Biochemist: The target is the SH3 domain-binding glutamic acid-rich-like protein of teleost fish: MVIRVYIASSTPSVAVKKHQQDVVGFLEANQISFQEVDITMLEEQRLWMNQNIPQERRPKRGNPLPPQIFNENHYCGAYEDFFQAKEDNSVLAFLGLGSQSSGKSECQDTWDAESAAL

The starting design is an 87-residue minibinder: SSIAELRESLRMFKEIIKKMMRKVKKDPSDETVEKALSKFRFMLDFLTEDELEINEKYLDKLIKEVEDPILRDFLIKLRAALRKHRQ

Predicted complex (target, then binder):
């Protein structure tokens, strides 16, 4: 499984830069394997990101802003979702990786049922 | 985001606008203007709503201050793009 974090490397938004660094820094500090996908210069990557965020999870106003986090084709969430998972000590479950780190054998079942709805 | 973060984002936005204005001033061709507008529109996708709002207010002010009609017309086009993006 490949975790992908969609980021904008070139933006005047301090808030977006801070959020991207918080996500990437957490993943690096916890040795969670991931790929950065830079949407600044690659319209096709930005379009894929937008197309694969479920409609009901898009912001009511404005564009979906980076960072956007995926496990393969499964949308994990945006920064606020990640922040909440961090506060709940549930980041691995949020990423769909929870069975390995928590020591619980059941995490895999609950994640897969909701994310597989296509 | 804090007021300090918004002010720093605005500072970076001002520098980008200044660079675009210098390019348009040097070469006011339709090609140069459209290239700058295309880059500007793409940048808008990476700004929060608070940043868009403060940047729009800055453009309003700058349009009133600029005396060069070529640059004023360009800035009006930037503001129109920003307003459309916020719709």
């Amino acid at each position: 499984m490949v975790i992908r974090v969609y980021i904008a490397s070139s933006t005047p938004s301090v808030a977006v830069k801070k959020h991207q660094q918080d996500v990437v820094g957490f993943l690096e500090a916890n040795q969670i394997s991931f790929q950065e996908v830079d949407i600044t210069m690659l319209e096709e990557q930005r379009l894929w990101m937008n197309q694969n965020i479920p409609q009901e999870r898009r912001p009511k106003r404005g564009n979906p802003l980076p960072p956007q986090i995926f496990n393969e084709n499964h949308y994990c969430g945006a920064y606020e979702d990640f922040f909440q998972a961090k506060e709940d000590n549930s980041v691995l479950a949020f990423l769909g990786l929870g069975s390995q780190s928590s020591g619980k054998s059941e995490c895999q079942d609950t994640w897969d049922a909701e994310s597989a709805a296509l | 985001s804090s007021i300090a973060e918004l002010r720093e984002s605005l500072r970076m936005f001002k520098e980008i606008i200044k660079k675009m204005m210098r390019k348009v001033k040097k070469d006011p061709s339709d090609e140069t203007v459209e290239k700058a507008l295309s880059k500007f529109r793409f940048m808008l996708d990476f700004l929060t709503e608070d940043e868009l709002e403060i940047n729009e207010k800055y453009l309003d002010k700058l349009i009133k201050e600029v005396e060069d009609p070529i640059l004023r017309d360009f800035l009006i086009k930037l503001r129109a793009a920003l307003r459309k993006h916020r719709q």

Where do they meet?

Structural biologist: The helical binder sits against the target's loop around Pro12 and Ser13, the helix beginning at Val14, and a neighbouring surface that includes Ile39, Arg46, Leu65 and Pro66. All the structures are computer models, and every effect on binding is predicted from them rather than measured. Each trial mutates the best design so far, the template.

Biochemist: The first trial puts asparagine in place of Glu51, which hydrogen-bonds to the target's Ser13 and Val14 backbone. True or false: the binder no longer binds as well.

Structural biologist: True, it is predicted to bind less well. No reliable pose emerges, but a shorter, neutral side chain may fail to reach those partners.

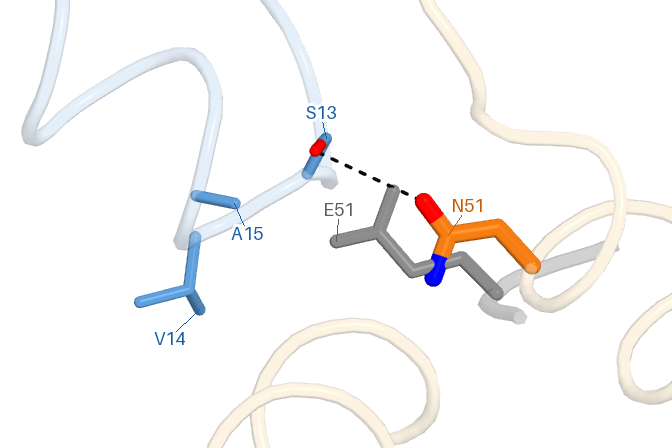
Asparagine (orange) in place of the binder's Glu51 (gray), with the target's Ser13, Val14 and Ala15 in blue. In every panel, a dashed line is a polar contact in that particular model; the description keeps to bonds found in a majority of the models.

Biochemist: The binder's Glu5, in its first helix, rests on the target's Val14 and forms a salt bridge with Lys18. In which direction does valine in its place push binding?

Structural biologist: Downward, in the prediction. The placement is uncertain, though valine cannot supply the lost charge pairing.

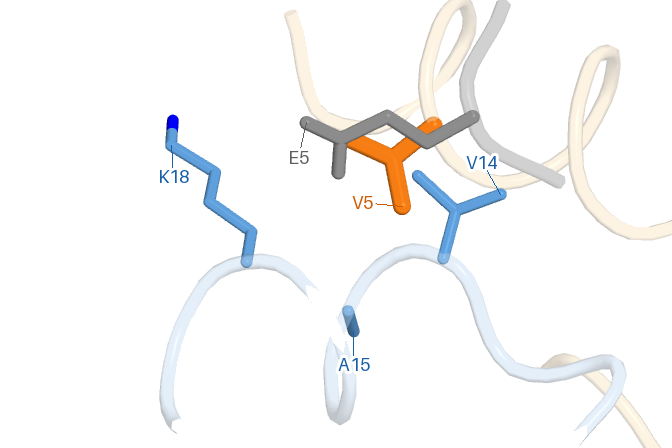
Valine in place of Glu5, with the target's Val14, Ala15 and Lys18.

Biochemist: Tighter or looser with methionine in place of Ser1, which only grazes the target's Ala15 from the binder's tip?

Structural biologist: Looser, as computed, and without a dependable pose. So faint a contact doesn't explain that.

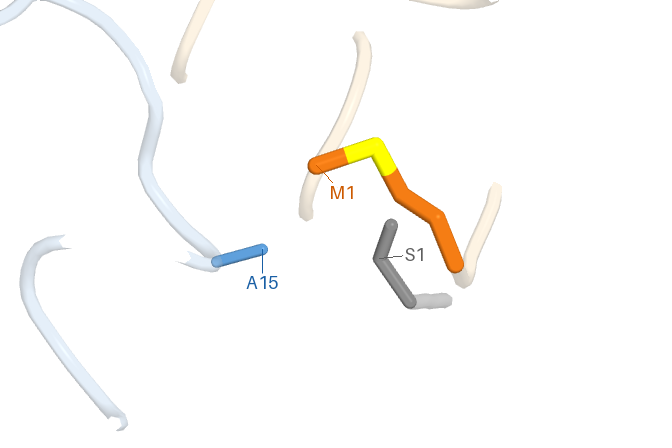
Methionine in place of Ser1, with the target's Ala15.

Biochemist: The binder's loop residue Phe46 lies against the target's Ala8, Ile39, Thr40 and Pro66, its backbone hydrogen-bonded to Thr11. Briefly, what does tryptophan in its place do for binding?

Structural biologist: It improves predicted binding, so Trp46 enters the template. The larger ring now reaches the target's Val16 and Leu65 and hydrogen-bonds to the Pro64 backbone, while its own backbone bonds to Ser13. It may fill this largely nonpolar patch better, but the whole pose also shifts: the binder's Glu8 gains a salt bridge to the target's Lys17, and the binder's Asp45 loses its bridge to the target's Arg46.

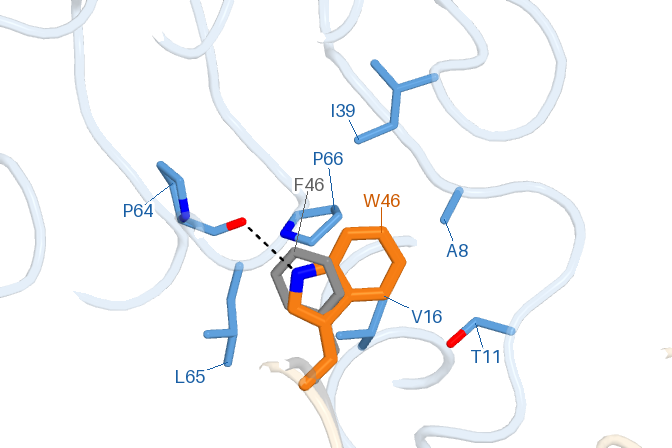
Tryptophan in place of Phe46, the old binder laid onto the new pose, with target residues including Val16, Ile39, Pro64 and Leu65.

Biochemist: In this template, Glu51 still hydrogen-bonds to the target's Val14 backbone. Would binding be better or worse with glutamine in its place?

Structural biologist: Far worse, by prediction, with no trustworthy pose. Glutamine has the same reach, which suggests that charge matters. A carboxylate suits the exposed backbone NH groups at the start of a helix.

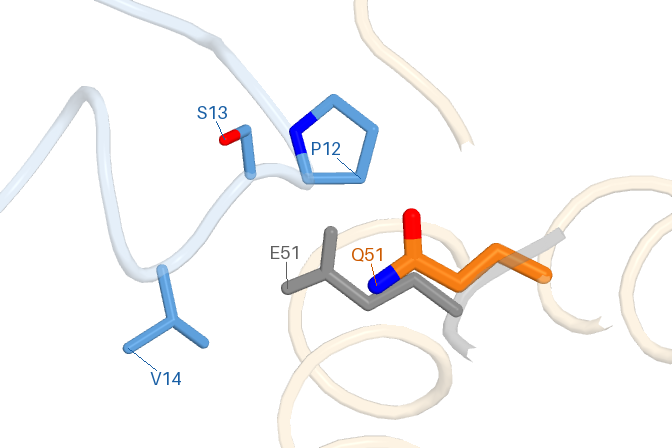
Glutamine in place of Glu51, with the target's Pro12, Ser13 and Val14.

Biochemist: Ile16, in the binder's first helix, covers the target's Ser10, Thr11 and Pro12. True or false: histidine in its place weakens binding.

Structural biologist: True, and the computed loss is large. Its contacts are uncertain, but a polar ring probably fits that loop less well than a branched hydrocarbon.

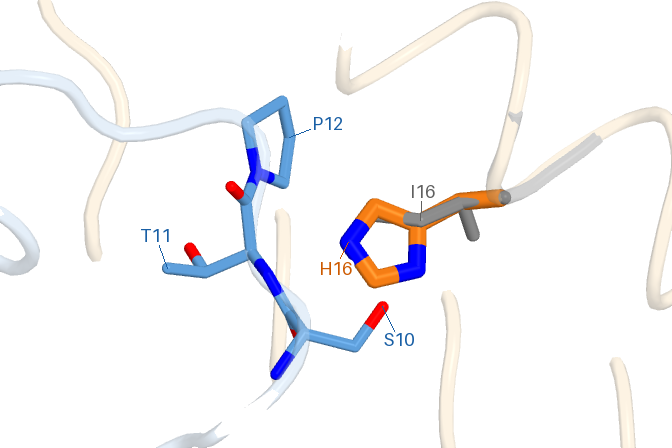
Histidine in place of Ile16, laid onto the template's pose, with the target's Ser10, Thr11 and Pro12.

Biochemist: Which way does binding move with leucine in place of Glu5, which still meets the target's Val14 and Lys18?

Structural biologist: Sharply downward, the prediction says, and the pose is unresolved. As with valine, a greasy side chain seems a poor exchange for the acid near the target's Lys18.

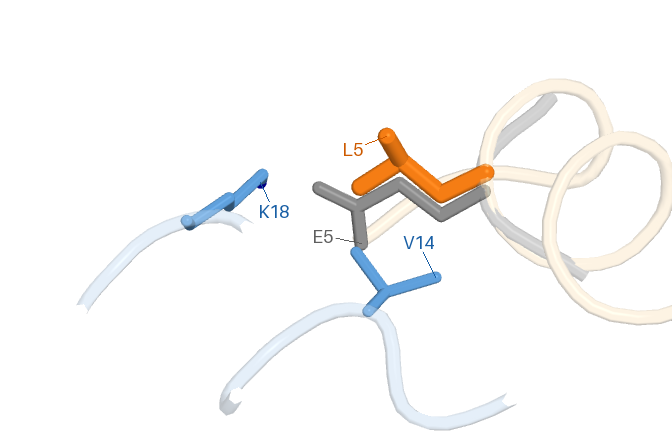
Leucine in place of Glu5, laid onto the template's pose, with the target's Val14 and Lys18.

Biochemist: Tighter or looser with histidine in place of Glu51, the partner of the target's Val14 backbone?

Structural biologist: Much looser is the expectation. The binder can't be placed with confidence. Histidine can form hydrogen bonds, but presumably lacks the charge this spot prefers.

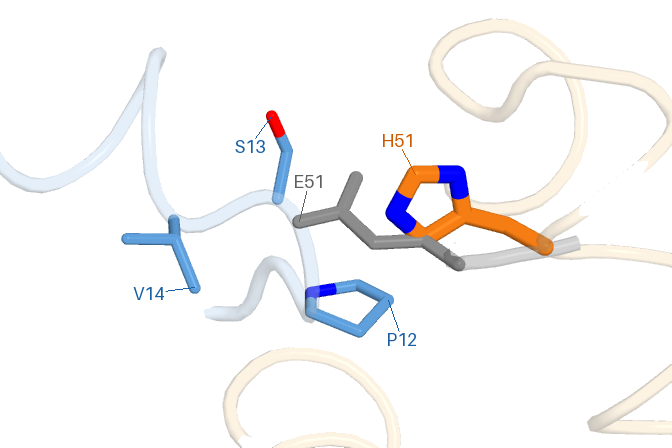
Histidine in place of Glu51, with the target's Pro12, Ser13 and Val14.

Biochemist: In brief, how does tyrosine in place of Glu51, at that same backbone contact, affect binding?

Structural biologist: It badly impairs modelled binding and leaves no clear pose. A hydroxyl on a bulky ring is probably no substitute for the carboxylate.

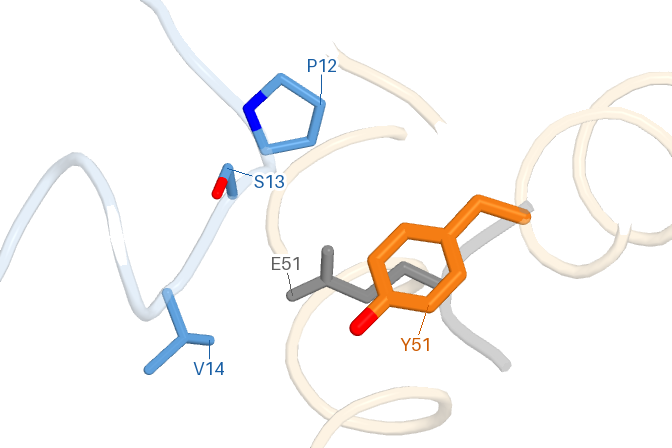
Tyrosine in place of Glu51, with the target's Pro12, Ser13 and Val14.

Biochemist: The binder's Trp46 nestles among the target's Ala8, Val16, Ile39, Leu65 and Pro66. Better or worse with arginine in its place?

Structural biologist: Worse, according to the prediction. There is no firm pose to inspect, but burying a charge among those nonpolar groups is likely costly.

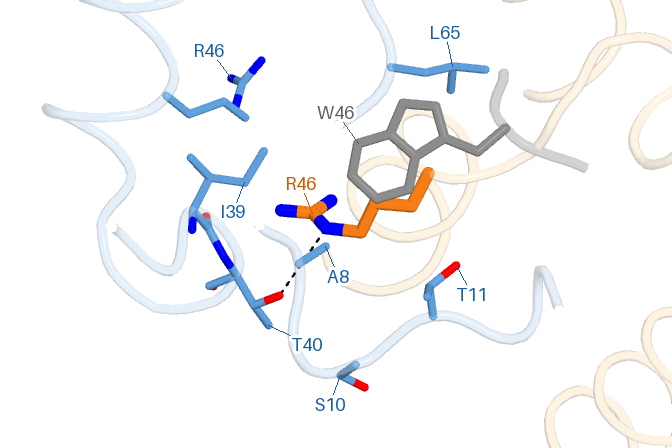
Arginine in place of the binder's Trp46, with target residues including Ala8, Ile39, Arg46 and Leu65.

Biochemist: True or false: with leucine in place of Glu51, beside the target's Val14 backbone, the binder falls short of the template.

Structural biologist: True, it is expected to bind far less well. The geometry is in doubt, but leucine's side chain offers neither a charge nor a hydrogen bond.

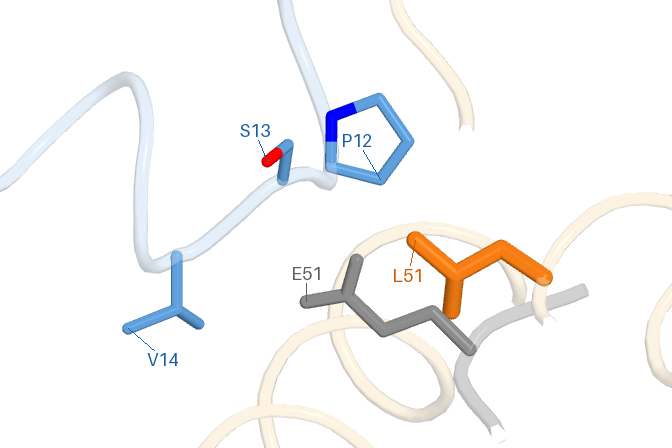
Leucine in place of Glu51, with the target's Pro12, Ser13 and Val14.

Biochemist: Lys39, in the binder's second helix, just brushes the target's Thr40. In which direction does alanine in its place push binding?

Structural biologist: Strongly upward, as computed, and Ala39 joins Trp46 in the template. Alanine tucks against the target's Met41. The binder's Ser38 gains a hydrogen bond to the target's Arg46, and the binder's Phe42 reaches the target's Met49 and Asn50. Removing a long, positive side chain may let this helix settle more snugly.

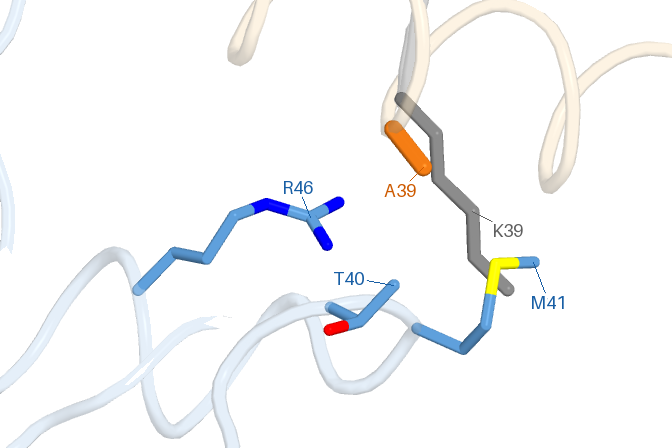
Alanine in place of Lys39, with the target's Thr40, Met41 and Arg46.

Biochemist: Ser9, in the binder's first helix, hydrogen-bonds to the target's Pro12 backbone. Tighter or looser with tyrosine in its place?

Structural biologist: Far looser, in the model. Tyrosine leans on that proline, but the hydrogen bond is gone, as are those from the binder's Trp46 and Glu51 to the target's Ser13 and Val14. The ring probably wedges the surfaces apart.

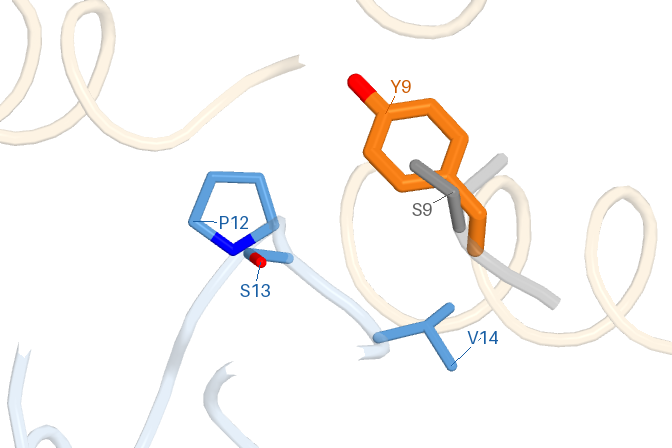
Tyrosine in place of Ser9, with the target's Pro12, Ser13 and Val14.

Biochemist: Now proline in place of Trp46, which spans the target's nonpolar patch and hydrogen-bonds to its Ser13 and Pro64. Briefly, the effect on binding?

Structural biologist: A predicted improvement, so the template now carries Pro46 with Ala39. Proline touches the target's Ser13, Val16 and Leu65. Meanwhile, the binder's Phe42 leaves the target's Met49, Asn50 and Asn63 for Ile39 and Pro66. That phenylalanine seems to take over part of tryptophan's job, and proline may also stiffen the loop.

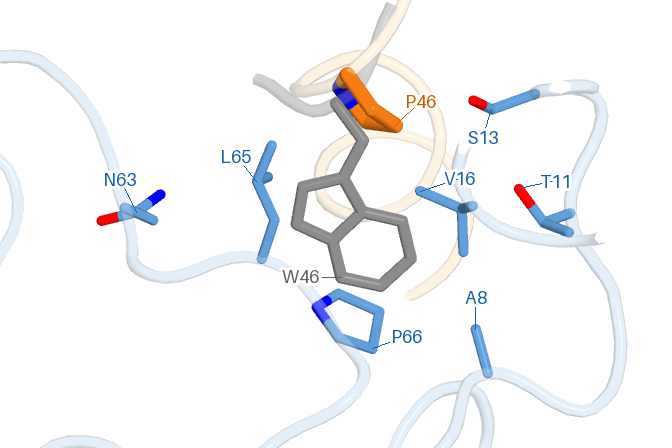
Proline in place of Trp46, with target residues including Ser13, Val16, Leu65 and Pro66.

Biochemist: Met43, in the binder's second helix, contacts the target's Ser10 and Pro12. Would isoleucine in its place bind better or worse?

Structural biologist: Neither; predicted binding is similar, and the template keeps methionine. Isoleucine retains the contact with the target's Pro12, which may be enough.

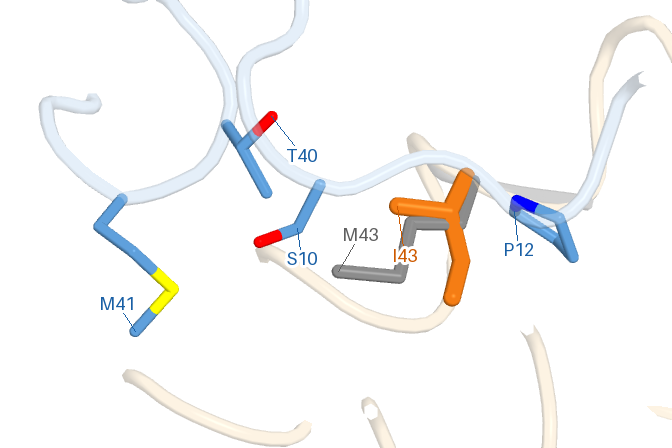
Isoleucine in place of Met43, with the target's Ser10, Pro12, Thr40 and Met41.

Biochemist: True or false: aspartate in place of Glu5, the salt-bridge partner of the target's Lys18, weakens binding.

Structural biologist: False; it is computed to bind about as well, and Glu5 stays. Aspartate rests on the target's Val14 without forming the bridge, so negative charge nearby may matter more than direct pairing.

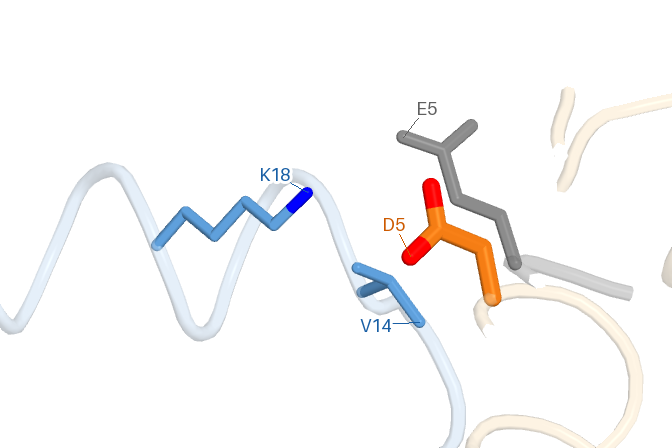
Aspartate in place of Glu5, with the target's Val14 and Lys18.

Biochemist: Which design comes out best overall?

Structural biologist: The one with two mutations, alanine in place of Lys39 and proline in place of Phe46. It is predicted to bind far better than the start, with a confidently modelled interface: SSIAELRESLRMFKEIIKKMMRKVKKDPSDETVEKALSAFRFMLDPLTEDELEINEKYLDKLIKEVEDPILRDFLIKLRAALRKHRQ

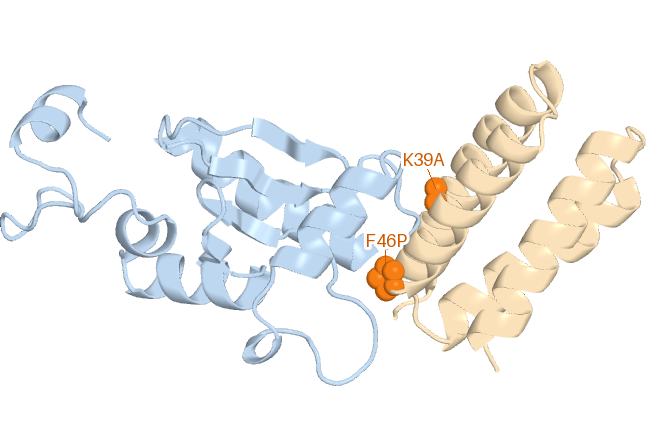
The final complex, target pale blue and binder pale orange, with the binder's Ala39 and Pro46 side chains as orange spheres.

Biochemist: So what does this target want from a binder?

Structural biologist: The predictions favor a nonpolar cradle for the target's Pro12, built from the binder's Met12, Phe13, Ile16, Leu47 and methionine or isoleucine at 43, with little Ser9 supplying a hydrogen bond. They favor a small residue at binder position 39, against the target's Met41. At binder position 46 they favor a nonpolar ring, with proline ahead of tryptophan when the binder's Phe42 can cover the target's Ile39 and Pro66.

They also favor an acid at binder position 5, near the target's Lys18, and glutamate at 51, where every replacement tried fares worse, although it is not among the final model's main contacts. On the binder, they argue against hydrophobic replacements for those acids, bulk at 9, histidine at 16, lysine at 39 and arginine at 46.